Interviewer: The target is a response regulator receiver domain-containing protein from Alphaproteobacteria, and the binder is a 118-residue nanobody.

The target sequence is: MPEEIFPFAVVADDDALARISSADILENAGFHVLEAADVNQALQILESNGQEVTLLLTDVRMPPNDRTGFELARECAASWPHISILVASGVAEPSPGDLPDGAIFIRKPLSSQRIYDRLQVLLPLSAQPALLKAAV

The starting nanobody is: EVQLVESGGGLVQPGGSLRLSCAASGFEFSLSRMSWVRQAPGKGLEWIGRISALGSTNYNPSLKSLVTISRDNSKNTLYLQMNSLRAEDTATYYCARHSLTRPEMDYWGQGTTVTVSS

Where on the target does it sit?

Designer: Across a surface of helices and strands. The site includes an acidic patch at target D24, E27 and E35, with nonpolar I20 nearby, and a hydrophobic stretch at the target's N terminus. Numbering is sequential along each chain and follows no antibody scheme. All structures and all changes in binding here are computed, not measured.

Interviewer: Binder P103, in CDR3, rests against target F8 and N49. Is P103M a gain, a loss or a wash?

Designer: A predicted wash. Methionine keeps both contacts and also reaches target L34 and E52. The extra packing may be offset by losing proline's rigidity. The starting design remains the reference, meaning the best design so far, on which each mutant is built.

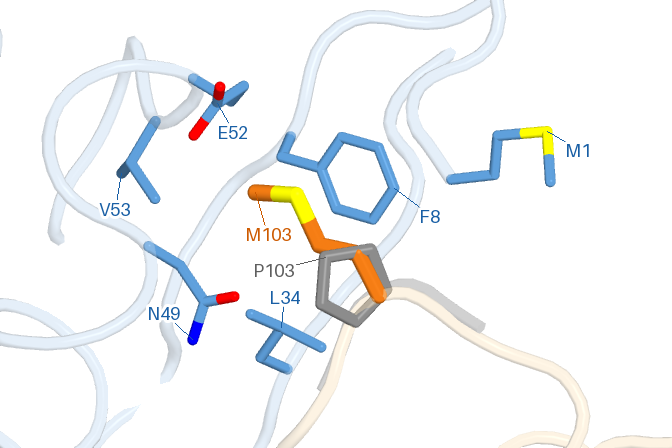
P103M is shown near target F8, L34, N49 and E52, with the old side chain gray, the new one orange and target residues blue. These views use one predicted model apiece and draw its polar contacts as dashes; only those that persist from model to model count as bonds in the text.

Interviewer: In CDR2, binder L54 lies against target I20 and D24. What happens to binding in the L54H mutant?

Designer: It likely drops sharply, and no reliable bound arrangement emerges. A flat, more polar ring is probably a poor replacement for leucine against target I20. Leucine stays.

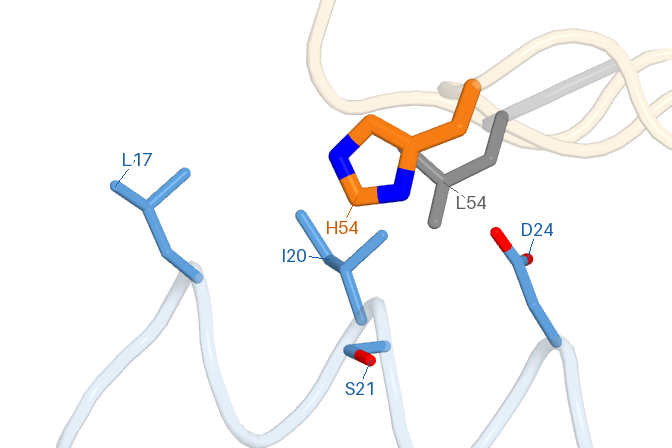
L54H is shown with target L17, I20, S21 and D24.

Interviewer: L54I puts an isomer in place of that same leucine beside target I20 and D24. Is it beneficial, detrimental or neutral?

Designer: Detrimental, by prediction. Isoleucine touches target D24 but loses I20. Binder R33 also stops packing against target V33 and E35, and binder W47 leaves target F6. Hydrophobicity alone seems insufficient here: branching next to the backbone may give the wrong shape.

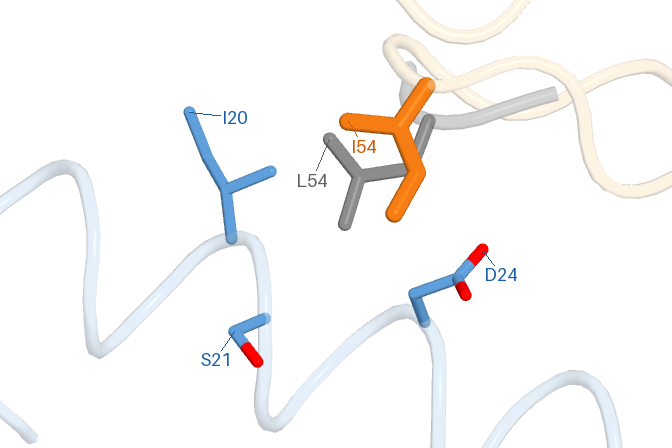
L54I appears beside target I20, S21 and D24.

Interviewer: Binder R33, in CDR1, forms salt bridges with target E27 and E35 and a hydrogen bond to the backbone of target V33, packing against each. After R33S, does binding go down?

Designer: Yes, it is predicted to fall steeply, and the nanobody cannot be placed with confidence. Serine is short and neutral, so it presumably cannot bridge the glutamates as arginine does.

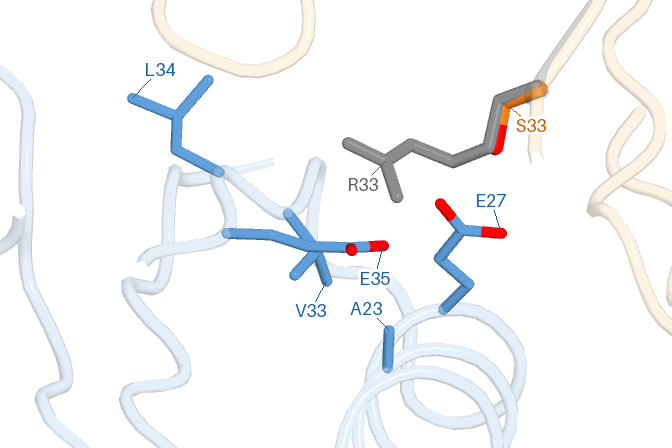
R33S is laid onto the earlier design's pose, near target E27, V33 and E35.

Interviewer: Binder S56, in CDR2, hydrogen-bonds to target D24 and N28. Could S56M weaken the interaction?

Designer: Yes, it likely does. Methionine touches the same residues but loses those hydrogen bonds. Binder L54 gains a backbone hydrogen bond to target D24, while binder R33 loses its packing with target V33. A small hydroxyl seems to suit this polar spot better, and the reference is unchanged.

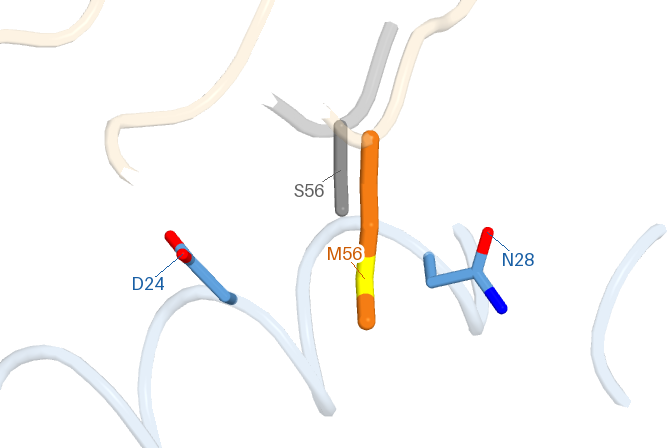
S56M is drawn with target D24 and N28.

Interviewer: Also in CDR2, binder S52 hydrogen-bonds to target D24. A quick check on S52N: gain, loss or wash?

Designer: A predicted gain. Asparagine hydrogen-bonds to both target D24 and E27, probably because its longer side chain brings an amide within reach of each. Binder A53 now meets target I20, although binder R33 loses packing with target V33 and E35. This mutant becomes the reference.

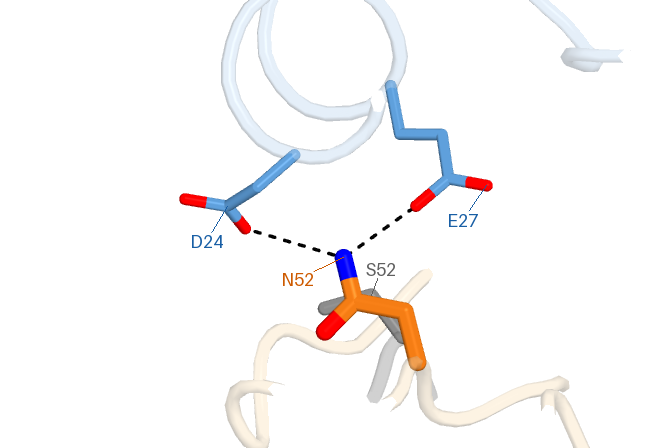
S52N is shown beside target D24 and E27.

Interviewer: Binder L100, in CDR3, leans on target E35 in this reference, and their backbones share a hydrogen bond. What happens to binding with L100Q?

Designer: It likely goes up. The backbone bond persists without the packing. Elsewhere, binder W47 gains target M1 and I5, and binder M105 gains target P2, while binder R33 loses its bond to the target V33 backbone and binder A53 leaves target I20. A neutral polar side chain may sit more comfortably beside the glutamate and let the nanobody settle toward the target's N terminus. The reference is now S52N+L100Q.

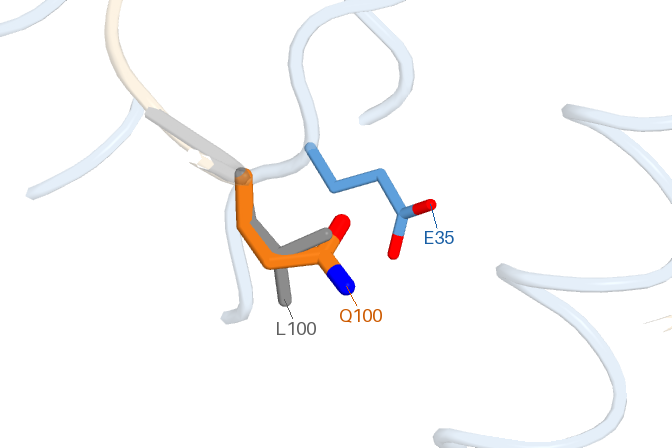
L100Q appears next to target E35.

Interviewer: Binder Q100 has just that backbone bond to target E35. Which label fits Q100K: beneficial, detrimental or neutral?

Designer: Strongly detrimental in the prediction, with no dependable pose. Lysine beside a glutamate looks attractive, but proximity does not guarantee a salt bridge. The contacts do not explain this loss, and glutamine stays.

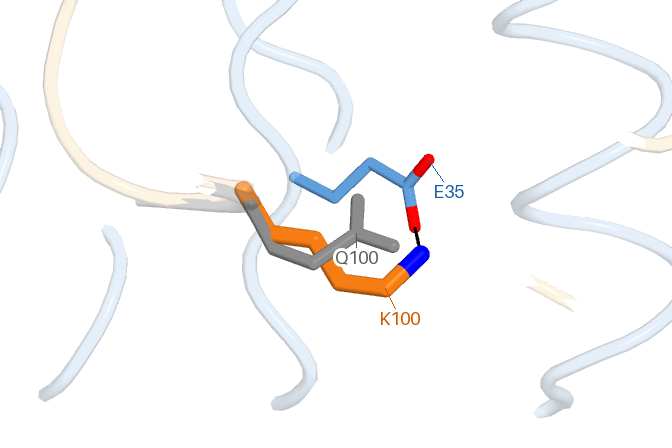
Q100K is drawn with target E35.

Interviewer: Binder M105, in CDR3, touches target P2. Does binding fall after M105I?

Designer: Yes, it is expected to fall. Isoleucine makes no lasting target contact, and binder W47 loses target P2, I5 and F6. Binder L31 and A53 pick up target I20, and binder R33 regains its bond to the target V33 backbone, but these apparently cannot make up for the lost N-terminal packing.

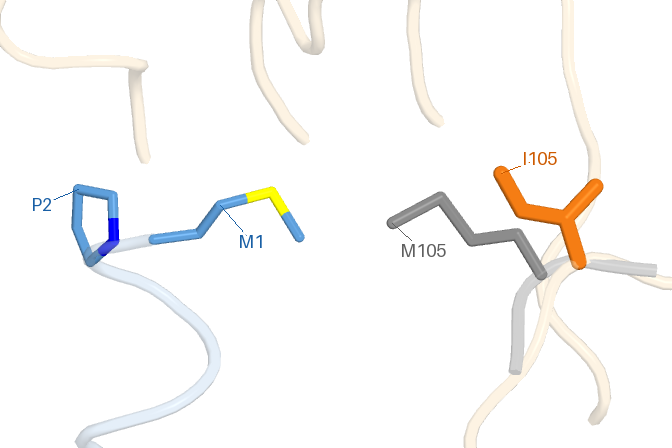
M105I is shown near target M1 and P2.

Interviewer: Binder L54 still sits against target I20 and D24. Could L54I weaken the interaction on the S52N+L100Q background?

Designer: Yes, it likely weakens it greatly, and this time no trustworthy pose emerges. Together with the earlier substitutions here, that suggests the site needs leucine's particular shape.

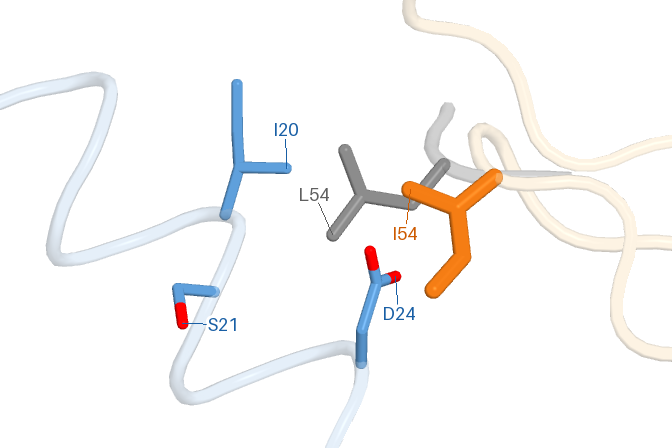
L54I is pictured with target I20, S21 and D24.

Interviewer: Binder T101, in CDR3, contacts target I45. Is T101V a gain, a loss or a wash?

Designer: A large predicted loss, leaving the nanobody's placement uncertain. Valine is nearly the same size, with a methyl replacing the hydroxyl. That hydroxyl may support the loop's conformation, but the contact with target I45 does not itself explain the result.

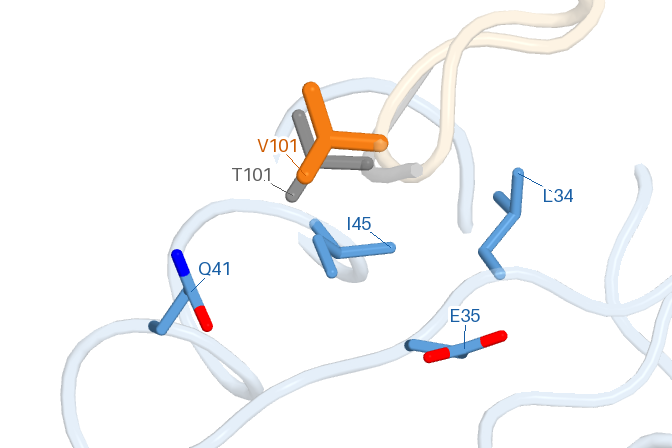
T101V appears among target L34, E35, Q41 and I45.

Interviewer: Binder N58, in CDR2, lies against target F6 and hydrogen-bonds to the backbone of target E27. What does N58D do to binding?

Designer: It likely lowers it a great deal. Aspartate holds no steady contact, and binder W47 loses target M1, P2 and I5. The substitution removes a hydrogen-bond donor and adds negative charge near an acidic surface, and either could be responsible.

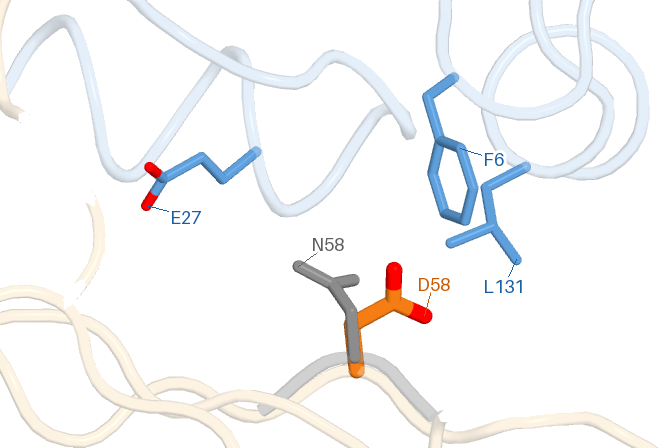
N58D is shown with target F6, E27 and L131.

Interviewer: In the current reference, binder R33 presses against target E27 and forms salt bridges with it and target E35. Would you call R33Q beneficial, detrimental or neutral?

Designer: Severely detrimental, as modelled. Glutamine only grazes target E27 and H32. Binder R50 gains contact with target F6 and a hydrogen bond to the target E27 backbone, yet the salt bridges are gone. Polarity without charge appears inadequate here.

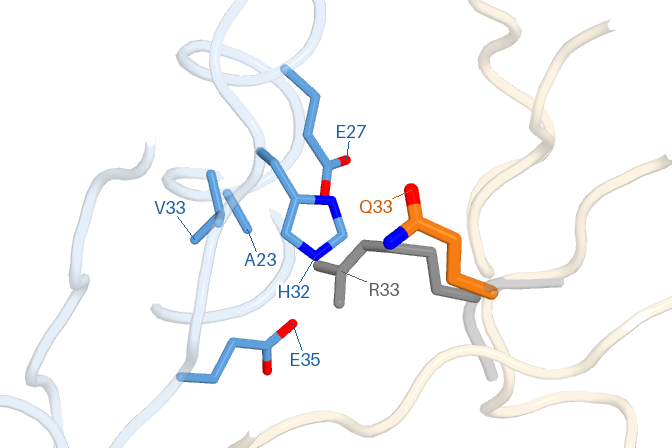
R33Q is drawn near target E27, H32 and E35.

Interviewer: R33G removes the side chain that pairs with target E27 and E35 altogether. Does binding go down?

Designer: Yes, predicted binding drops a long way. Glycine has no persistent target contact. Binder R50 again reaches target F6, and binder P61 loses target I5. Serine, glutamine and glycine all lack arginine's charge and reach, which probably explains their shared outcome.

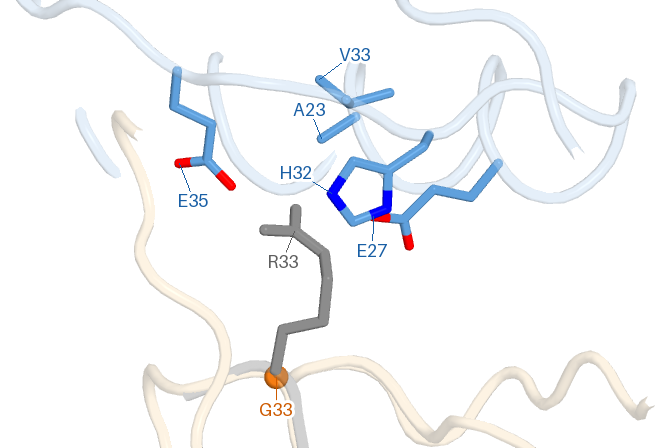
R33G is pictured near target E27, H32 and E35.

Interviewer: Back at binder M105, which rests on target P2, could M105W weaken the interaction?

Designer: Yes, it likely weakens it. Tryptophan touches target M1 instead, while binder W47 loses target M1 and I5, and binder N58 loses target F6. Flexible methionine may accommodate the surrounding packing better than either a bulky ring or branched isoleucine. The reference remains S52N+L100Q.

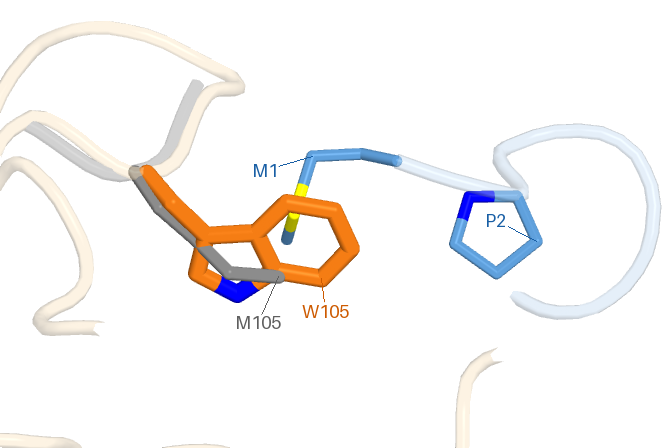
M105W appears beside target M1 and P2.

Interviewer: Binder T57, in CDR2, has no stable contact with the target. For T57V, is it gain, loss or wash?

Designer: A computed gain, so T57V joins the reference. Valine makes no stable target contact either, and binder P61 loses target I5, so the contacts do not account for the improvement. Valine might favor the local strand conformation between binder S56 and N58, but that is conjecture.

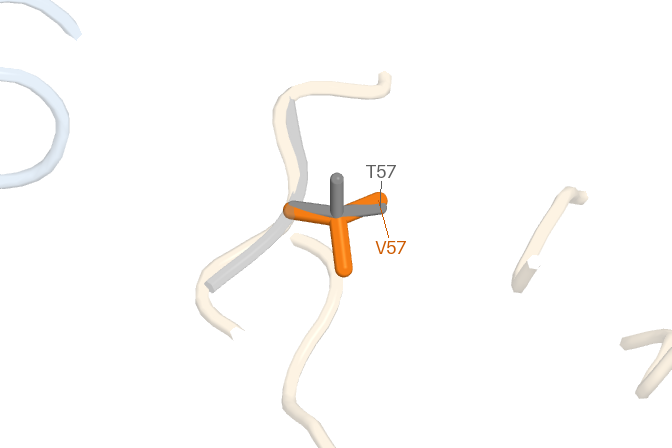
T57V is shown with no target residue close enough to be drawn.

Interviewer: Which design comes out best overall?

Designer: S52N+T57V+L100Q. It is predicted to bind far better than the starting nanobody, and its interface is modelled with confidence.

Its sequence is: EVQLVESGGGLVQPGGSLRLSCAASGFEFSLSRMSWVRQAPGKGLEWIGRINALGSVNYNPSLKSLVTISRDNSKNTLYLQMNSLRAEDTATYYCARHSQTRPEMDYWGQGTTVTVSS

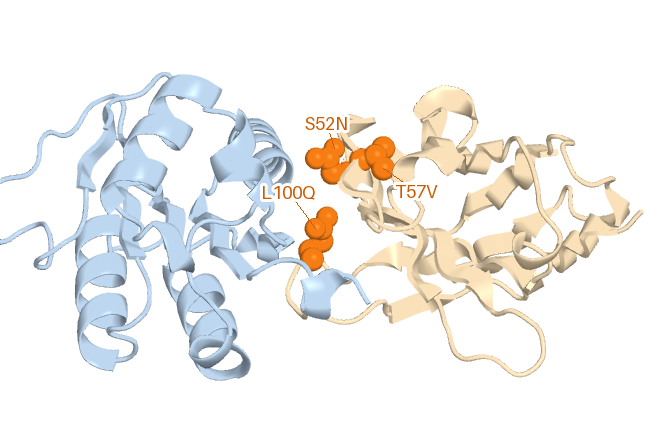
The whole final complex is shown with the target pale blue, the binder pale orange and the side chains that differ from the start as orange spheres.

Interviewer: So what does this target want from a binder?

Designer: At the acidic patch, the predictions favor a well-placed positive charge supported by neutral hydrogen-bond donors. Binder R33 bridges target E27 and E35, binder N52 bonds to target D24 and E27, binder S56 offers a small hydroxyl to target D24, and binder N58 bonds to the target E27 backbone. Binder Q100 pairs backbones with target E35, and glutamine fares better there than leucine or lysine. Binder R50 engages target H32, though no substitution tests it.

Around that polar center, they favor packing with particular shapes: binder L54 on target I20, binder T101 on target I45, and binder M105 on target P2. In the binder's framework, W47 covers target M1, P2, I5 and F6, and several poorer mutants lose part of that packing. Binder position 103 accepts proline or methionine, and valine is preferred to threonine at binder position 57.

On the binder, the predictions argue against a shorter, neutral residue at 33, histidine or isoleucine at 54, methionine at 56, aspartate at 58, lysine at 100, valine at 101, and isoleucine or tryptophan at 105. Even a conservative substitution can cost much of the predicted binding, and extra contacts do not necessarily improve it.